Side-chain swaps in a nanobody against a MarR-type protein

The surface this nanobody covers is mostly helical, with acidic side chains set among nonpolar and polar ones. It belongs to an HTH MarR-type domain-containing protein from Bacilli. All structures and binding outcomes here come from computation, and none from measurement.

Target sequence: MDLRKLSQLLYQIKIISQEGTALFEKKTGFSLTRYELLMFLSEHGECLQSQIQLEMKIDNAAISRHLKILEEKGYVIRKRNPENNREVFVLLSEKATKELAQCEKDHQNSNNSLCLSLSEKELIELTRLLDKLYQNTDE

Starting nanobody: EVQLVESGGGLVQPGGSLTLSCAASGFTFSKYDMAWYRQAPGKKRELVAYINDDGIIAYMKSVKGRFTISRDNAKNSVYLQMNSLRAEDTAVYYCAARKNWFSLPYWGQGTLVTVSS

The predicted pose of the binder on its target:
Amino acid sequence: MDLRKLSQLLYQIKIISQEGTALFEKKTGFSLTRYELLMFLSEHGECLQSQIQLEMKIDNAAISRHLKILEEKGYVIRKRNPENNREVFVLLSEKATKELAQCEKDHQNSNNSLCLSLSEKELIELTRLLDKLYQNTDE
Amino acid sequence: EVQLVESGGGLVQPGGSLTLSCAASGFTFSKYDMAWYRQAPGKKRELVAYINDDGIIAYMKSVKGRFTISRDNAKNSVYLQMNSLRAEDTAVYYCAARKNWFSLPYWGQGTLVTVSS
Repeated sequence: MDLRKLSQLLYQIKIISQEGTALFEKKTGFSLTRYELLMFLSEHGECLQSQIQLEMKIDNAAISRHLKILEEKGYVIRKRNPENNREVFVLLSEKATKELAQCEKDHQNSNNSLCLSLSEKELIELTRLLDKLYQNTDE
Repeated sequence: EVQLVESGGGLVQPGGSLTLSCAASGFTFSKYDMAWYRQAPGKKRELVAYINDDGIIAYMKSVKGRFTISRDNAKNSVYLQMNSLRAEDTAVYYCAARKNWFSLPYWGQGTLVTVSS
């Protein structure tokens, strides 16, 4: 693959990502990253901020910024470990639990699946291809 | 091509134990996060336990202290040791694998665990 073809592919991914995240936020009221943070907490329960950073591949400054916004909105509760002040525990609030459930209901009841004209099979194949690209960057 | 095959389910009395196994193929096992989910009839599928590629483990609150997840990268396998089983643990248990949190997971077919006298 020559450099120009690679550049065009990467630019297409950039534009799709930018437009997709903007649309997700418009439709749901959550930024994509903050929605994924809330979903992580919903599945894993109370966990360390460092664990979220590791699992979601978010740098330290960005994770702190997102969690501060969520805490200010009443979606998460942060608790510093009194025995190790570098450890911050994070948990999902009841407000966030209710709003995430409502967001899912609203999605199921509307034509809110708009940014993806892909079949189930195509979504699975796209995920496989994206995972393959990610694996190459680890090498 | 990706396959996840669960085994070890069955009928057990309350207080009993079972070990679930999941054999994986078709991907680089040591680079994937592995998890067990369960789904009781009429309930949403829920995360039971996970173990990431670095060996970091998490459990749902109701199973912590009773269940133990482990992985064997040489055998491409993940296990769930379930002790002190209760009726509410009755469900189909699914093995799941994903490259990272934001990837869609691969799912096994599931193995039924019934806790009943």

Numbering runs sequentially along each chain, without an antibody scheme. Every swap is in the binder, and we compare each variant with the parent sequence, the best design so far.

1. We begin in CDR3 with S103G, removing a serine that hydrogen-bonds to target D131. The variant underperforms in silico. It yields no reliable pose, so we can only infer that this parent depends on the hydrogen bond or on serine's stiffer backbone.

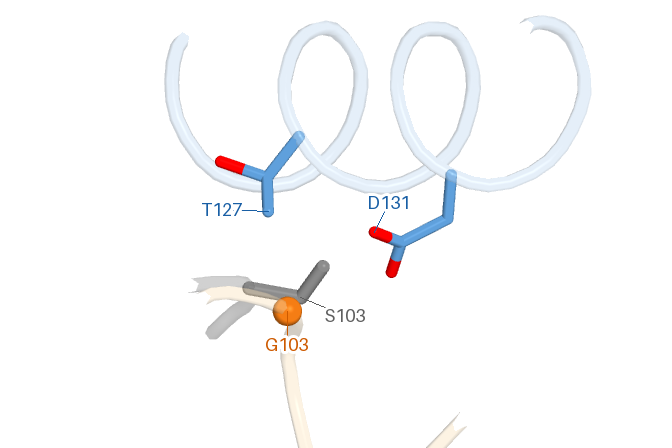
S103G near target T127 and D131, with the old side chain gray, the new residue orange and target residues blue. Dashes in these pictures mark polar contacts in a single prediction; the description keeps to bonds found in a majority of the models.

2. W101Y replaces a CDR3 tryptophan that hydrogen-bonds to target E36 and lies against M39, F40, E43, H44 and M56. Computed binding goes down. The binder's placement is uncertain, but tyrosine's smaller ring probably cannot cover the same patch.

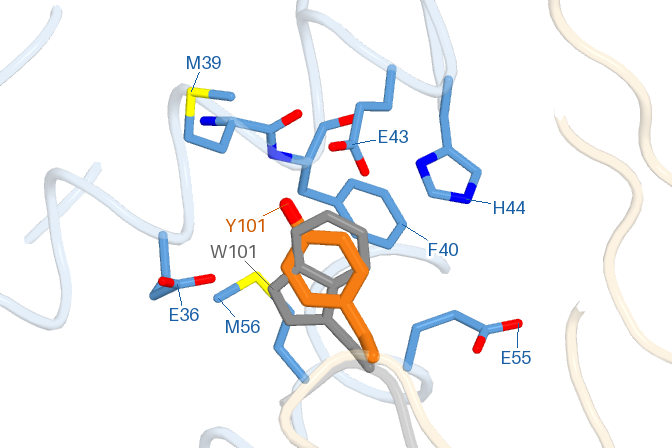
W101Y among target E36, M39, F40, E43 and H44.

3. Next comes K99L, at a CDR3 lysine resting against target D131 and Q135. This variant is superior by the score and becomes the parent sequence. Leucine keeps both neighbors and adds target Y134, suggesting that a compact nonpolar side chain suits this helix face.

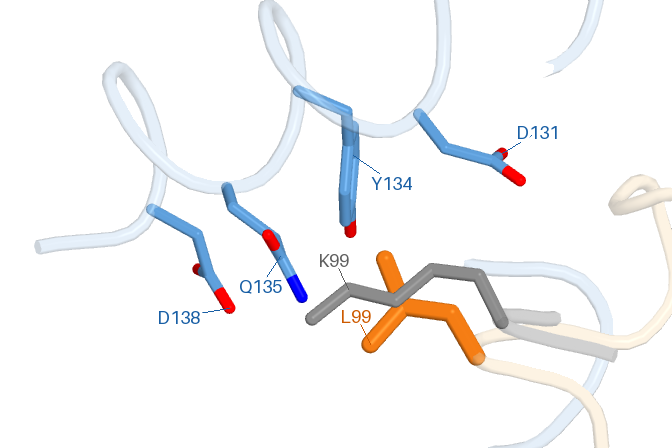
K99L beside target D131, Y134 and Q135.

4. S103T+L104Y changes the serine bonded to target D131 and a leucine that contacts target I124 and T127, with a backbone hydrogen bond to R128. The pair underperforms in silico. Threonine only grazes target D131, and tyrosine hardly reaches target E120 and T127. Despite a new hydrogen bond from binder Y32 to target D131, one or both larger residues seem to fit poorly.

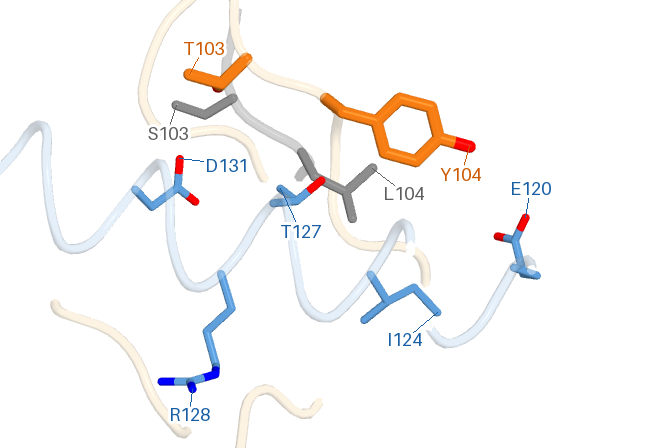
S103T+L104Y with target E120, I124, T127, R128 and D131.

5. S103R puts a positive charge where serine hydrogen-bonds to the target's acidic D131. Computed binding goes down sharply, and no dependable complex emerges. Arginine may simply be too bulky here, whatever the charge attraction.

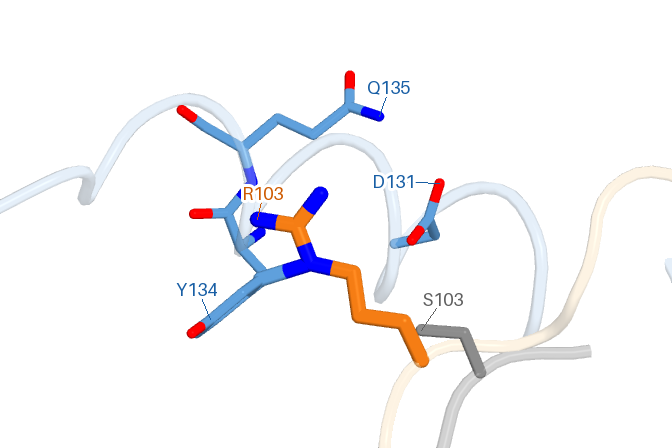
S103R near target D131, Y134 and Q135.

6. With F102M+L104Y, we replace the CDR3 phenylalanine lying against target K57 and Y134, and the leucine at target I124, T127 and R128. The result is inferior by the score, with an unresolved pose. L104Y also appears in variant 4, but neither comparison isolates it.

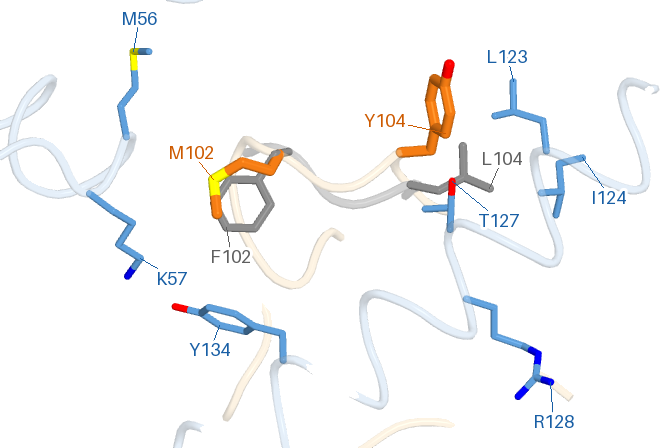
F102M+L104Y with target K57, I124, T127 and Y134.

7. L99R+F102Y+P105Y alters the leucine against target D131, Y134 and Q135, the phenylalanine against target K57 and Y134, and a CDR3 proline that brushes target R128. This combination underperforms in silico. Disturbed nonpolar packing is plausible, though we have no trustworthy structure to check.

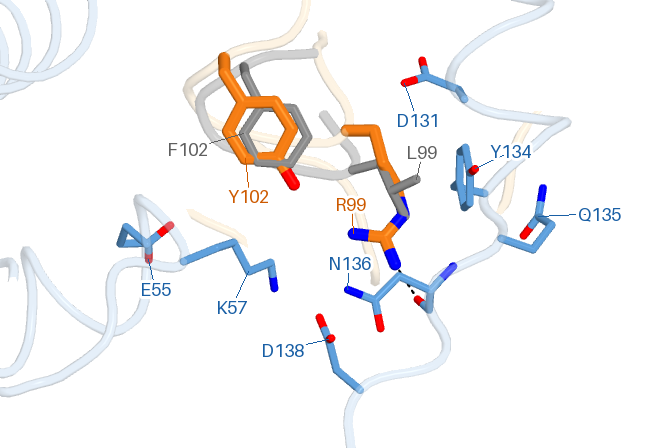
L99R and F102Y near target K57, D131, Y134 and Q135.

8. Now consider Y50H+W101R. The CDR2 tyrosine contacts target H44 and E55, while the tryptophan spans target E36, M39, F40, E43 and H44. Computed binding goes down, leaving the pose in doubt. Loss of the tryptophan's broad ring would fit variant 2, although histidine may contribute.

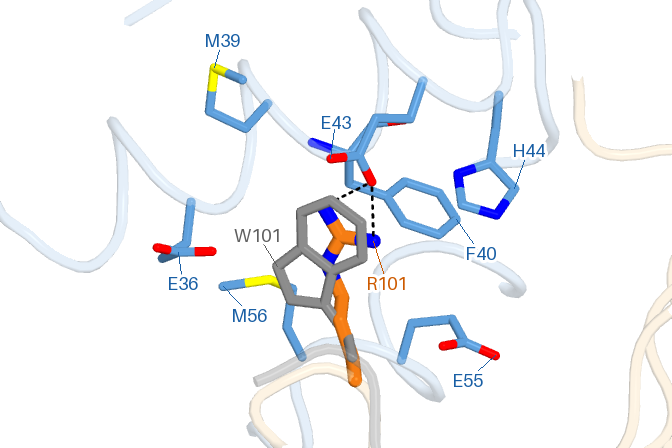
W101R among target E36, M39, F40, E43 and H44.

9. D33A+P105Q removes a CDR1 aspartate close to the like-charged target E55, along with the proline skimming target R128. The variant is about level by the score, so the parent sequence stays. Neither new residue holds a contact, while binder W101 picks up target M56. The effects may be small, or may cancel.

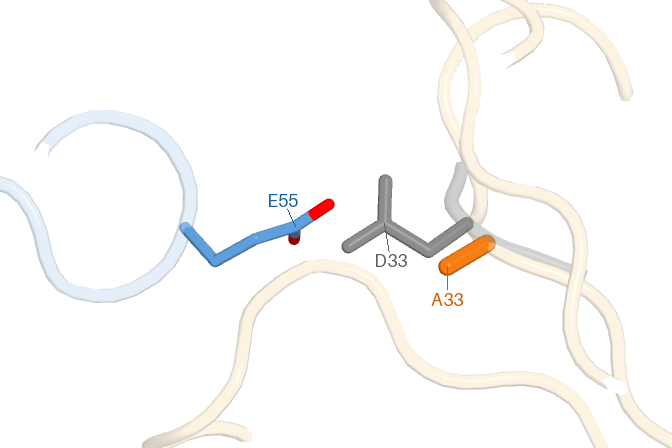
D33A beside target E55.

10. D33T changes that same aspartate near target E55, this time alone. It outperforms the parent sequence in silico and is carried forward. Threonine has no lasting partner, but binder R98 gains a salt bridge to target E43. Relief of repulsion may help, though variant 9 shows that removing the charge guarantees no gain.

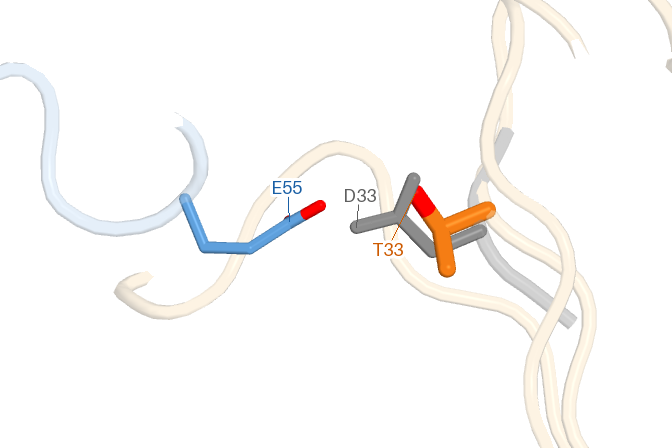
D33T beside target E55.

11. L99Y puts an aromatic ring where leucine meets target D131, Y134 and Q135. The variant is inferior by the score. Tyrosine touches the same residues, but binder L104 loses its backbone hydrogen bond to target R128, so the larger ring may shift the loop.

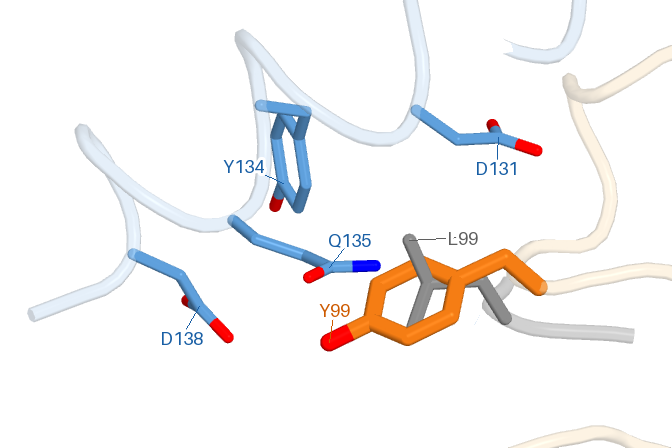
L99Y beside target D131, Y134 and Q135.

12. In CDR2, Y50K+A58N replaces a tyrosine that rests on target H44 and E55 and hydrogen-bonds to Q51 and E55, plus an alanine just reaching target Q51. Computed binding goes up, and we keep both swaps. Lysine forms a salt bridge with target E55 and both touches and hydrogen-bonds to H44. Asparagine lies against target H44 and hydrogen-bonds to Q51. Together, these polar matches apparently outweigh a lost hydrogen bond between binder N52 and target E55.

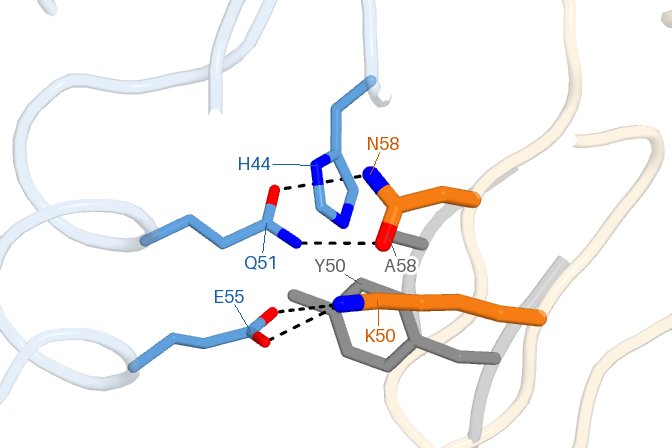
Y50K+A58N with target H44, Q51 and E55.

13. T33D+S103G+P105Q changes a threonine without a stable partner, the serine bonded to target D131, and the proline grazing target R128. The variant is superior by the score and becomes the parent sequence. Aspartate again sits near target E55, glycine lightly touches target T127 and D131, and glutamine holds no contact. Binder N52 regains its bond to target E55, and the binder's L104 backbone switches from target R128 to D131. S103G alone underperforms in an earlier parent, so perhaps glycine and loss of proline together let the loop resettle. No single swap can take the credit.

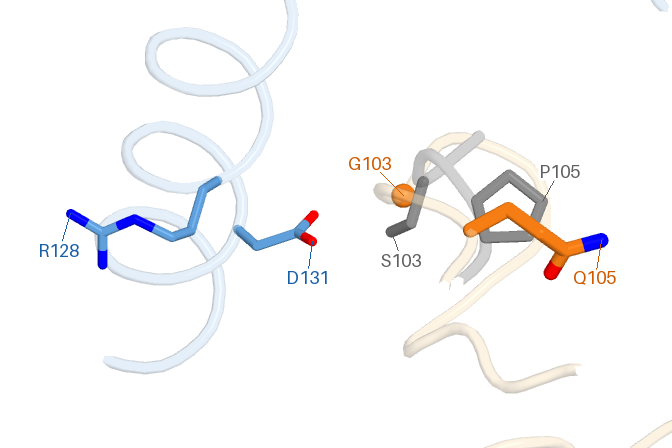
S103G and P105Q near target R128 and D131.

14. N58A+G103K exchanges the asparagine at target H44 and Q51, and the glycine skimming target T127 and D131. The variant is far inferior by the score and has no convincing pose. As in variant 5, a long side chain at binder position 103 may crowd the helix, and losing asparagine could add to the cost.

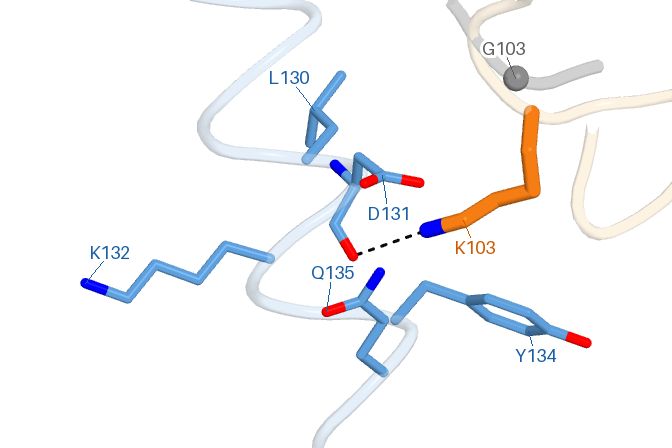
G103K near target L130, D131 and Y134.

15. D33S+N52D+I56V changes the aspartate near target E55, a CDR2 asparagine hydrogen-bonded to that glutamate, and a CDR2 isoleucine against target Q51. Computed binding goes down. None of the replacements keeps a steady contact, and binder N58 stops packing against target H44. An acid replacing a hydrogen-bond donor and valine's shorter reach are both plausible causes.

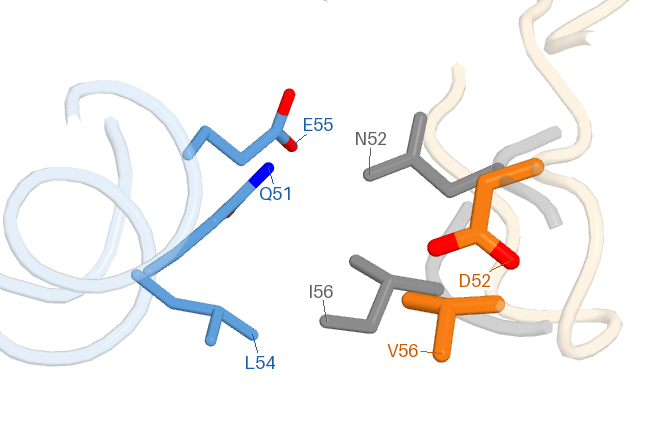
N52D and I56V with target Q51, L54 and E55.

16. K31T+L104V replaces a CDR1 lysine that brushes target Q135, and the leucine lying along target I124, T127 and R128 with its backbone bonded to D131. The pair underperforms by a wide margin in silico. No reliable pose results, but short, branched valine seems the likelier cause, given how little the lysine touches.

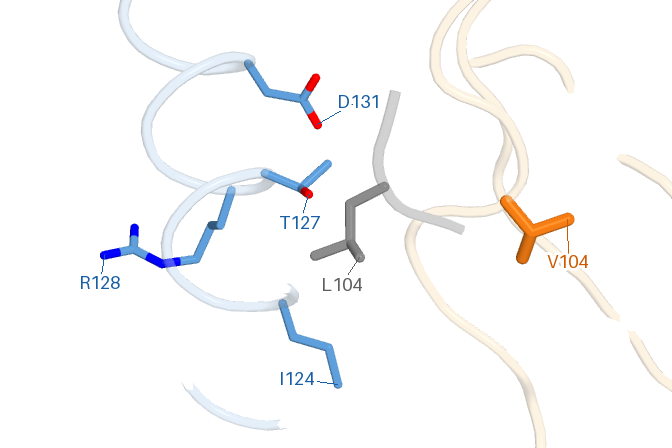
L104V, laid onto the parent's pose, with target I124, T127, R128 and D131.

The best design overall is variant 13, which is far superior to the start by the score and has a confidently predicted interface. It carries Y50K+A58N+K99L+S103G+P105Q, with binder position 33 back at aspartate.

Final nanobody: EVQLVESGGGLVQPGGSLTLSCAASGFTFSKYDMAWYRQAPGKKRELVAKINDDGIINYMKSVKGRFTISRDNAKNSVYLQMNSLRAEDTAVYYCAARLNWFGLQYWGQGTLVTVSS

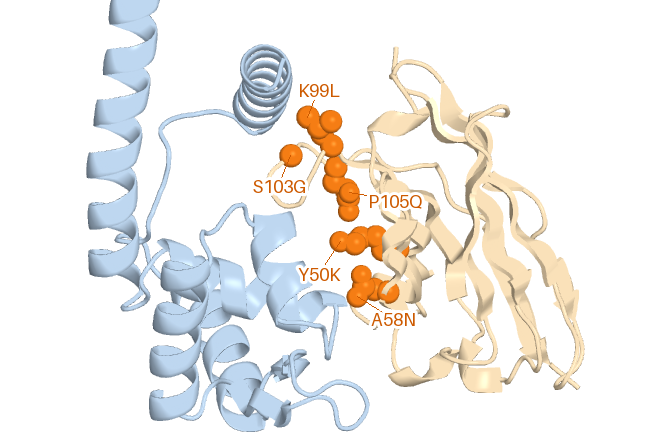
The whole final complex, with the target pale blue, the binder pale orange and side chains that differ from the start as orange spheres.

So what does this target want from a binder? In CDR3, the predictions favor nonpolar side chains of particular sizes: tryptophan at 101 over target M39 and F40, leucine at 99 beside target D131 and Q135, and leucine at 104 along target I124 and T127. Phenylalanine at 102 meets target K57 and Y134, though positions 102 and 104 are tested only in combined swaps.

Around target H44, Q51 and E55, the predictions favor polar partners in CDR2: lysine at 50 and asparagines at 52 and 58, with isoleucine at 56 for packing. Binder Y37, L47 and R98 engage target E43 in the model but are never varied.

The predictions argue against replacing binder W101, placing tyrosine at 99, or putting a long, charged residue at 103. Glycine at 103 is favored only alongside other swaps, and the benefit of removing the acid at 33 shows only with D33T alone, so judge both within the sequence that carries them.